# Mutating a minibinder against an archaeal metallo-beta-lactamase domain-containing protein

Target sequence: MVTCARAIHTKGSVAYCFEEKAKRTFLKEKALSLGIPEGRLFSKLQRGQEIEVLGKKFTPEDVLSEPSPGRKFVYTGDTKPSGRLADFFRNADALIHDCTYSKDEEDLVEGSAHSTTVQAAEAAKSADVKALYLTHLSQRYQDPKRLEEEAREVFKNSFVAEDFLRVKVAKHKTQY

Starting binder sequence: NNEMKRTVTTSSGRIFDISVEMDPETEDLVMEPTNPQGGDVSPEDHNEAMIMLMQAGEEFFASQ

Predicted complex (target, then binder):
């Protein structure tokens, strides 16, 4: 399981990914149902220690949820569309992707390290990301909302990143 | 530990405040660069700030 940051160098740019470690939640109700009293013994289990109650042993494994995958964040600067990046982007909760041009300027992408709205959205869709943030827009566009709408035709959860992007990602739900 | 905040400086000398924060109630994660000086930021400075924000995110999770 990937549990730390990775970087990949593409020609003329760097893509950077980090992932939260997978988490397991302490299941208080399950611990109580097993006869484990609340208090110091819960703390021992949470610290990874084995305990004993009335001659019966319990381990942290008895009271932890199934692992929940960590949250994943990907930033890529000026980058050409690439099939190799699909796995790098896979299942990201937030993908911040280069988007210099509208779909109408696809010929301007030729020979450059930039992407169109549609190319970025297709990358997001193919990688099954949760949200796409488009950045590095060309100054030629007076209304960046049009670029956002172009991307949304391909990948609904697309946003144009303002100069100072705030990224908020909700906690993943616990899997029991 | 619910947050990591730091002031960073790009190679051109542009200053950003970056933060990685986890809401103590919802555990929602918020990552943000801010430009305390205001004004326009070059694409190069923005890219550097984003890389440093991602590195701070890595450090935040490694400390957990």
């Amino acid at each position: 399981m990937v549990t730390c940051a990775r970087a990949i160098h593409t020609k003329g740019s760097v893509a950077y990914c980090f992932e939260e470690k997978a988490k397991r939640t302490f299941l208080k109700e399950k611990a109580l149902s097993l006869g484990i009293p609340e208090g110091r013994l819960f703390s021992k289990l949470q610290r990874g220690q084995e305990i004993e109650v009335l001659g019966k042993k319990f381990t942290p494994e008895d009271v932890l949820s199934e692992p929940s995958p960590g949250r994943k964040f990907v930033y890529t600067g000026d980058t050409k569309p690439s099939g190799r990046l699909a796995d790098f982007f896979r299942n990201a909760d937030a993908l911040i992707h280069d988007c210099t041009y509208s779909k109408d300027e696809e010929d301007l992408v030729e020979g450059s390290a930039h992407s169109t709205t549609v190319q970025a959205a297709e990358a997001a869709k193919s990688a099954d990301v949760k949200a796409l943030y488009l950045t590095h827009l060309s100054q030629r566009y007076q209304d960046p909302k049009r670029l956002e709408e172009e991307a949304r035709e391909v990948f609904k959860n697309s946003f144009v990143a303002e100069d100072f992007l705030r990224v908020k990602v909700a906690k993943h739900k616990t899997q029991y | 530990n619910n947050e990591m905040k730091r002031t960073v400086t790009t190679s051109s000398g542009r200053i950003f405040d970056i933060s990685v924060e986890m809401d103590p109630e919802t555990e929602d994660l918020v990552m943000e660069p801010t430009n305390p000086q205001g004004g326009d930021v070059s694409p190069e400075d923005h890219n550097e700030a984003m890389i440093m924000l991602m590195q701070a995110g890595e450090e935040f999770f490694a400390s957990q």

All structures and binding outcomes here were predicted by computer, and none was measured.

## Mutant 1: Glu27Gln and Asn47Phe

For the Glu27Gln, Asn47Phe mutant, predicted affinity fell sharply relative to the parent, the best design so far (here the starting binder). Glu27, on the binder's third strand, had formed a salt bridge with target Lys171, and Asn47, on its helix, a hydrogen bond with target Tyr75. Glutamine has no charge and phenylalanine no polar group, so either could have done the harm. The mutant could not be placed reliably on the target and was discarded.

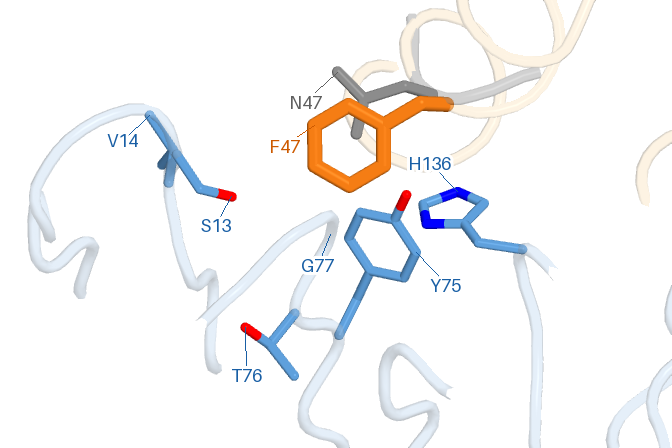
Asn47Phe overlaid on the parent's pose, with the old side chain gray, the new one orange, and target residues including Val14, Tyr75 and His136 blue. The close-ups each come from a single predicted structure, whose polar contacts are dashed; some don't hold up in repeat predictions, and the text doesn't count them.

## Mutant 2: Ala62Glu

Our model estimated that Ala62Glu left binding essentially unchanged. Near the end of the binder's helix, neither alanine nor glutamate touched the target consistently, so the new charge apparently had no partner. The parent stayed.

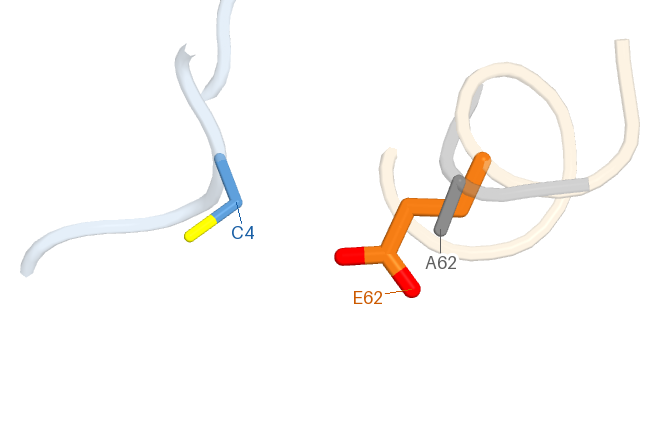
Ala62Glu with target Cys4.

## Mutant 3: Asn47Pro

Given Asn47Pro, predicted binding dropped. Proline cannot supply the side-chain hydrogen bond to target Tyr75, and it lacks the backbone NH that helps hold a helix together. Either loss might explain the result, though the mutant's pose was too uncertain to tell. Asparagine was retained.

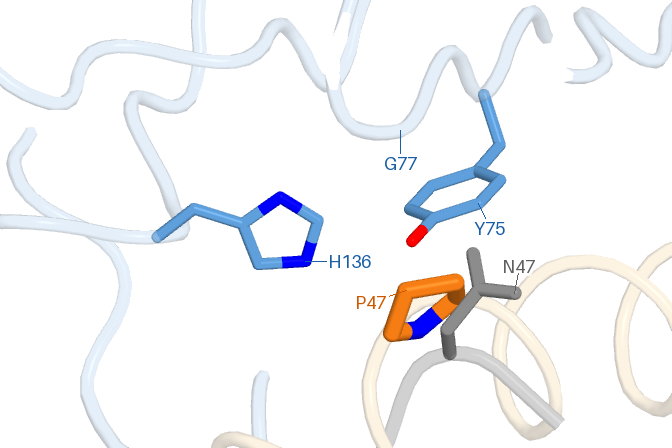
Asn47Pro overlaid on the parent's pose near target Tyr75, Gly77 and His136.

## Mutant 4: Glu58Ala

Swapped into the parent, Glu58Ala impaired modelled binding. From the binder's helix, Glu58 had lain against target Ala5 and Phe18 and hydrogen-bonded to Tyr16. Glutamate can pack with its carbon stem while bonding with its tip, and alanine was probably too short to replace either role. No dependable pose emerged, and the mutation was dropped.

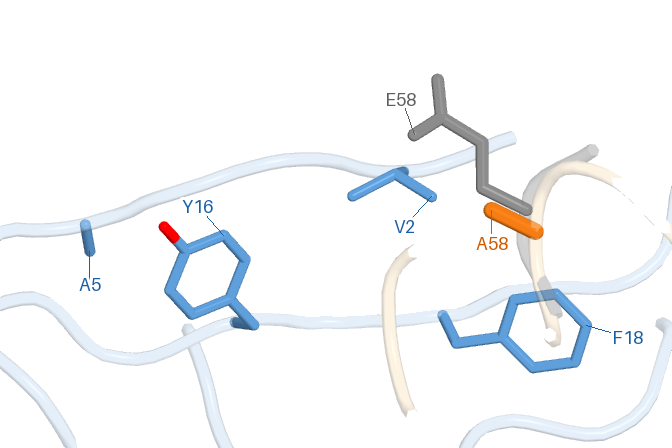
Glu58Ala with target Val2, Ala5, Tyr16 and Phe18.

## Mutant 5: Phe61Leu

With Phe61Leu, the binder was predicted to be a looser partner. Late in the helix, Phe61 had rested on target Phe18, Glu19, Glu20 and Phe73. The smaller leucine may have covered this partly aromatic patch less well, but its contacts could not be established with confidence. The parent was kept.

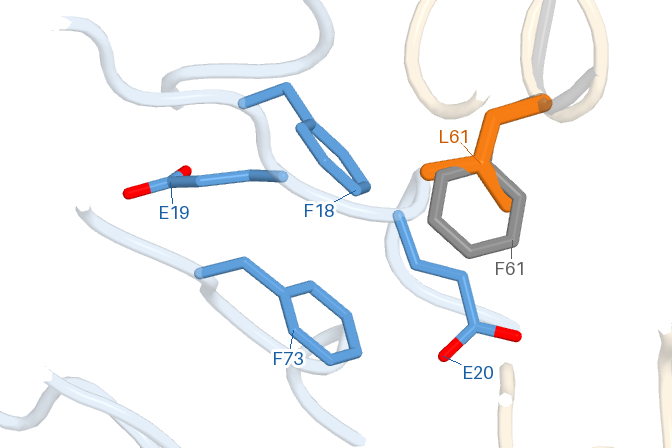
Phe61Leu overlaid on the parent's pose beside target Phe18, Glu19, Glu20 and Phe73.

## Mutant 6: Asn47Gln

For Asn47Gln, computed affinity rose. Where asparagine had hydrogen-bonded to target Tyr75, glutamine packed against Ser13, Val14 and Tyr75 and bonded to the Val14 backbone. Its extra methylene probably provided the reach.

Nearby, binder Asp40 gained a hydrogen bond to target Gln139, and binder Val41 and Pro43 engaged target His136, while binder Asn35 left target Phe164. This mutant became the parent.

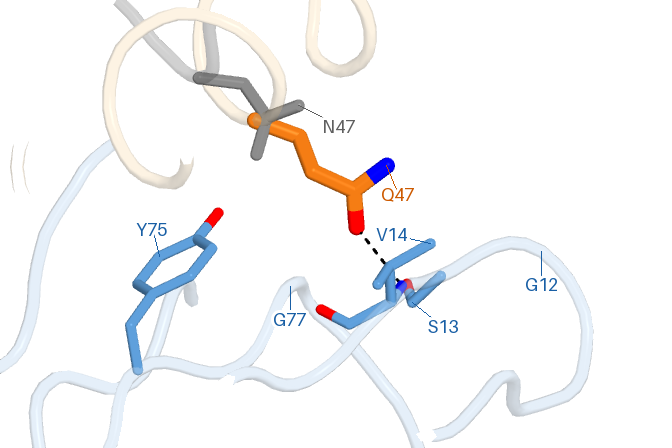
Asn47Gln with target Ser13, Val14 and Tyr75.

## Mutant 7: Asp28Ile

The model estimated that Asp28Ile greatly diminished binding. Asp28, on the binder's third strand, had packed against target Lys168 and formed a salt bridge with it. Isoleucine suits strands but offers nothing to a positive charge, so losing that pairing was the likely cause. The binder's placement became uncertain, and aspartate stayed.

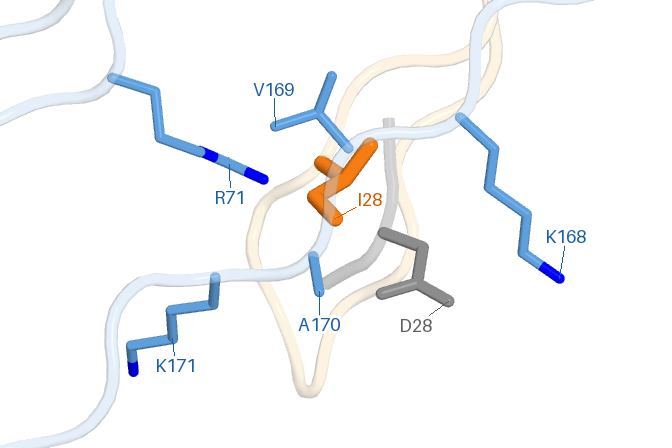
Asp28Ile overlaid on the parent's pose near target Lys168, Ala170 and Lys171.

## Mutant 8: His46Arg

Predicted binding declined with His46Arg. Early in the binder's helix, histidine had hydrogen-bonded to target Asp98 and packed against His136. Arginine made a salt bridge with Asp98 and a hydrogen bond to His136, but binder Val41 and Pro43 lost their hold on His136, and binder Met50 lost target Leu165. The longer side chain may have won its own contacts at its neighbors' expense. It was not kept.

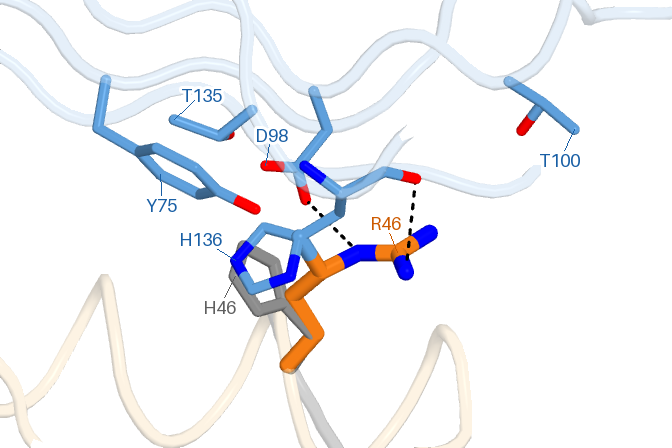
His46Arg with target Asp98, Thr135 and His136.

## Mutant 9: Glu32Ser

Introduced into the parent, Glu32Ser boosted predicted binding. On the binder's third strand, glutamate had touched target Phe164 and formed a salt bridge with Arg166. Serine gave these up for a hydrogen bond to the backbone of target Leu165, perhaps letting the strands settle together better in this parent.

Binder Asp40, Gln47 and Glu58 also gained contacts with target Gln139, Ser13 and Thr3, respectively, although binder Met50 lost target Leu165. Ser32 was carried forward.

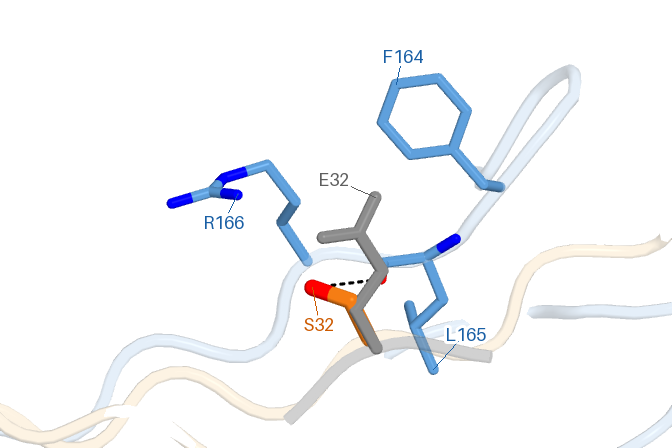
Glu32Ser with target Phe164, Leu165 and Arg166.

## Mutant 10: Val30Asp and Gln55Met

Carrying Val30Asp and Gln55Met, the binder was expected to be a far looser partner. Binder Val30 had packed against target Arg166 and Lys168, and Gln55, on the helix, against target Tyr16. Despite those positive neighbors, aspartate may have been a poor substitute, since it favors strands much less than valine does. With no trustworthy pose and neither mutation tried alone, the cause remained open. Both were discarded.

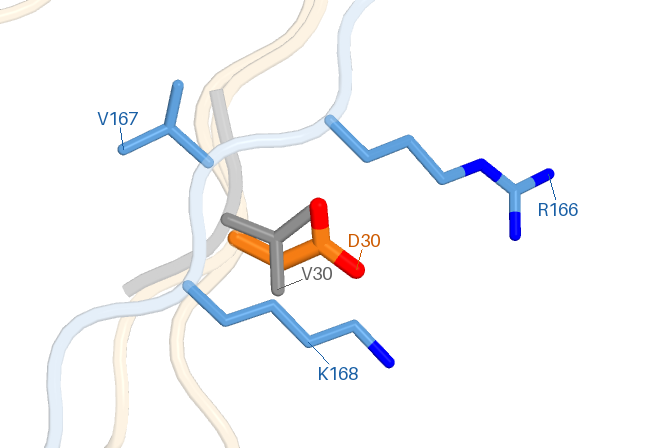
Val30Asp with target Arg166, Val167 and Lys168.

## Mutant 11: Ser32Phe and Met50Phe

For Ser32Phe with Met50Phe, modelled affinity fell. Phe32 packed on target Arg166 but lacked serine's bond to the Leu165 backbone. On the helix, Phe50 touched target Tyr75 and Ile96, just as methionine had.

Binder Glu21 gained a salt bridge with Arg166, while binder Pro33, Asp40 and Glu58 lost contacts with target Leu165, Gln139 and Thr3, respectively. Either ring could have disturbed the fit, and neither was kept.

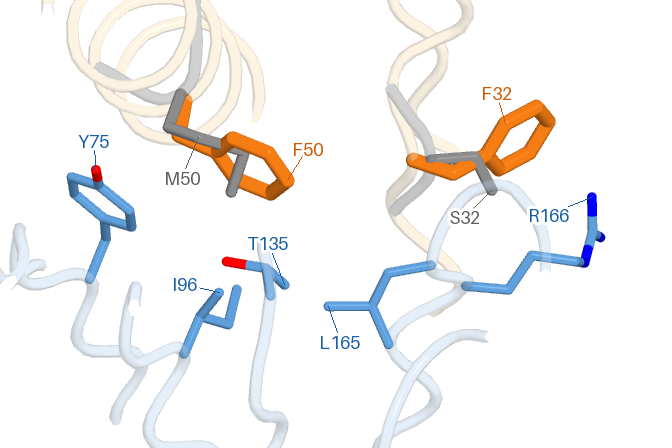
Met50Phe and Ser32Phe with target Tyr75, Ile96, Leu165 and Arg166.

## Mutant 12: Ala62Glu

In the current parent, the model estimated that Ala62Glu made no real difference to binding. Alanine grazed target Met1 and Thr3, and glutamate brushed these and Val2. Binder Gln47 stopped packing on target Ser13 and binder Glu58 lost its bond to Thr3, suggesting that those contacts mattered little. Alanine stayed.

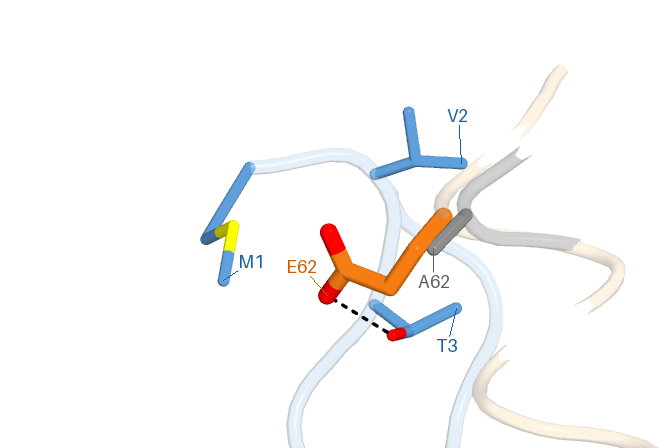
Ala62Glu with target Met1, Val2 and Thr3.

## Mutant 13: Pro33Ile and Phe61Leu

Given Pro33Ile and Phe61Leu together, predicted binding rose. On the binder's third strand, proline had only packed on target Leu165. Isoleucine packed on both Phe164 and Leu165 and, having the NH that proline lacks, could extend the strand pairing: it made a backbone-to-backbone hydrogen bond with Leu165. Leu61 kept target Phe18 and Glu20 but lost Arg71 and Phe73.

Binder Asp28 gained a bond to the backbone of target Lys171, binder His46 one to target Thr135, and binder Ser32 packing on target Arg166, while binder Glu58 lost target Thr3. Phe61Leu alone had hurt an earlier parent, which hinted that Ile33 helped, but Pro33Ile was never isolated. Both mutations entered the new parent.

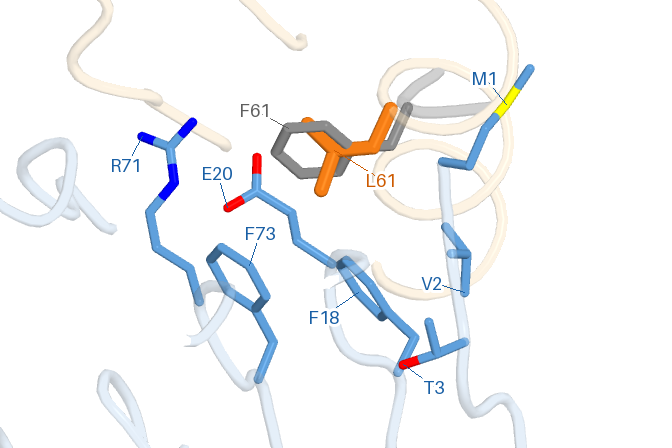
Phe61Leu with target Phe18, Glu20, Arg71 and Phe73.

## Mutant 14: Ser32Glu

Swapped into this parent, Ser32Glu did not appreciably alter computed binding. Serine now only packed on target Arg166, and glutamate touched Phe164 and Arg166 without its former salt bridge. Serine's earlier advantage may have disappeared because binder Ile33 now supplied the bond to the target's Leu165 backbone. Ser32 remained.

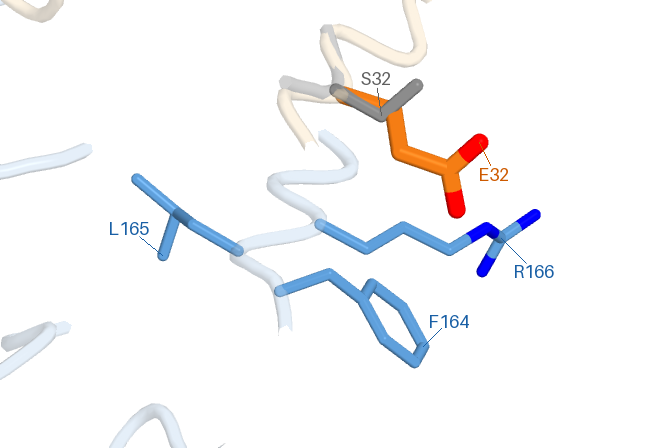
Ser32Glu with target Phe164, Leu165 and Arg166.

## Mutant 15: Ala62Glu

With Ala62Glu, the binder was predicted to be about as tight a partner as its parent. Alanine had only skimmed target Met1 and Val2, whereas glutamate hydrogen-bonded to the Val2 backbone. A bond to a chain end, which is often mobile and exposed to water, may be worth little. The parent was retained.

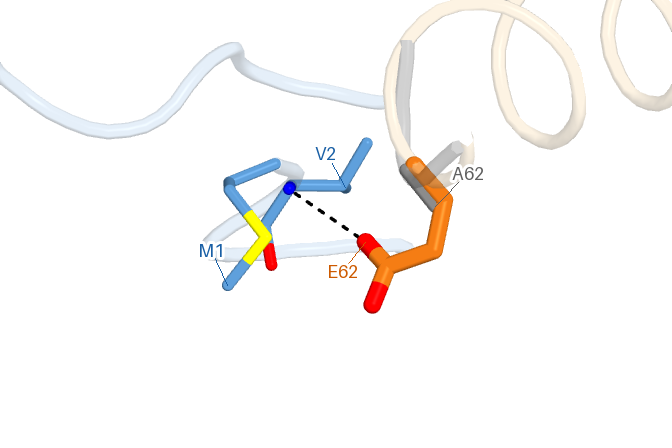
Ala62Glu with target Met1 and Val2.

## Mutant 16: Gln47Arg

For Gln47Arg, predicted affinity stayed about level. Arginine still packed on target Val14 but lost glutamine's bond to that residue's backbone and its contact with Tyr75. The contacts did not explain why this cost so little. Reaching Val14 with a long, flexible side chain may have mattered more than the particular hydrogen bond. Glutamine was kept.

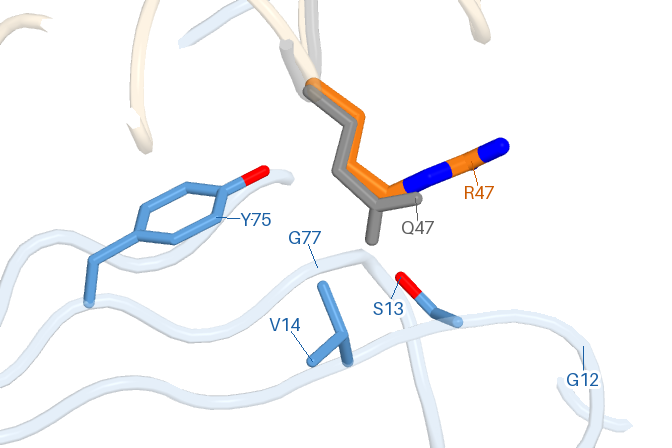
Gln47Arg with target Ser13, Val14 and Tyr75.

## Mutant 17: Leu53Phe

The model estimated that Leu53Phe left binding much the same. From the binder's helix, leucine had scarcely reached target Leu165, and the larger ring packed against it. However, binder His46 lost its bond to target Thr135 and binder Glu58 its contact with target Val2, possibly offsetting the gain. Leucine stayed.

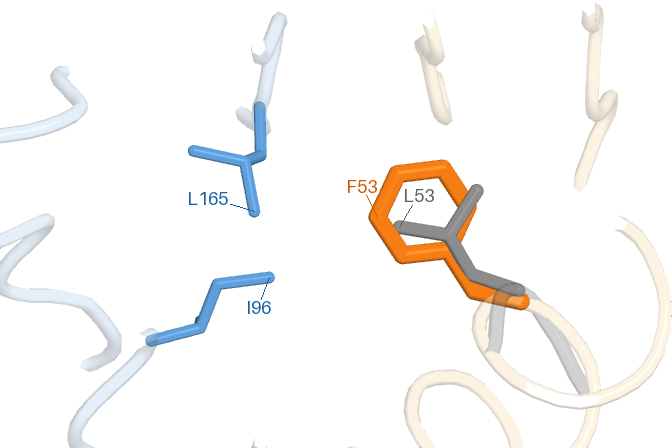
Leu53Phe with target Ile96 and Leu165.

## The resulting design

Mutant 13 was the best overall, carrying Glu32Ser, Pro33Ile, Asn47Gln and Phe61Leu. It was predicted to bind far better than the starting binder, with a confidently modelled interface.

Final binder sequence: NNEMKRTVTTSSGRIFDISVEMDPETEDLVMSITNPQGGDVSPEDHQEAMIMLMQAGEEFLASQ

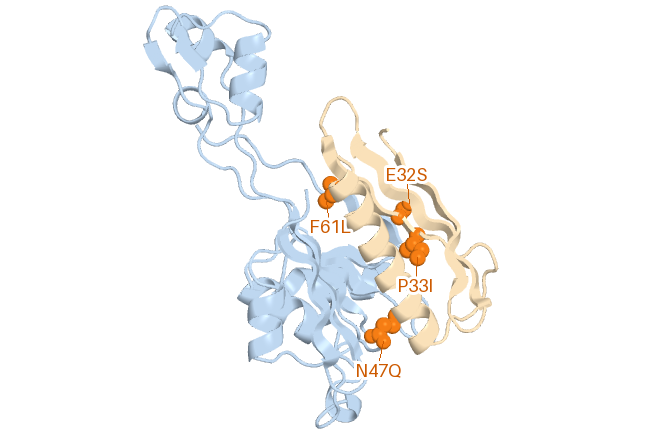
The final complex, with the target pale blue, the binder pale orange and the mutated side chains as orange spheres.

## What this target wants from a binder

The predictions favored a binder strand paired with the target's Leu165 to Val169 strand, through the backbones of binder Leu29, Met31 and Ile33. Acidic binder residues at 27 and 28 met target Lys171 and Lys168, with the clearer evidence for Asp28. Binder Val30 lay against target Arg166 and Lys168, and position 32 accepted serine or glutamate once Ile33 and Leu61 were present.

They also favored a helix covering target Tyr16, Phe18, Phe73 and Tyr75. Hydrophobic binder Met50, Ile51 and Met54 packed there, alongside a glutamate at 58 that could both pack and hydrogen-bond. Binder position 46 preferred histidine to arginine beside target Asp98 and His136, and position 47 preferred a long polar side chain reaching target Val14. Position 61 held a hydrophobic residue against target Phe18, though leucine fared well only in the mutant that also carried Ile33.

The predictions argued against proline at binder position 47, a hydrophobic replacement for Asp28 and shortening Glu58 to alanine. The pairs Glu27Gln with Asn47Phe, Val30Asp with Gln55Met, and Ser32Phe with Met50Phe were also disfavored, without either partner being singled out. Extra contacts from binder positions 53 and 62 brought no predicted gain.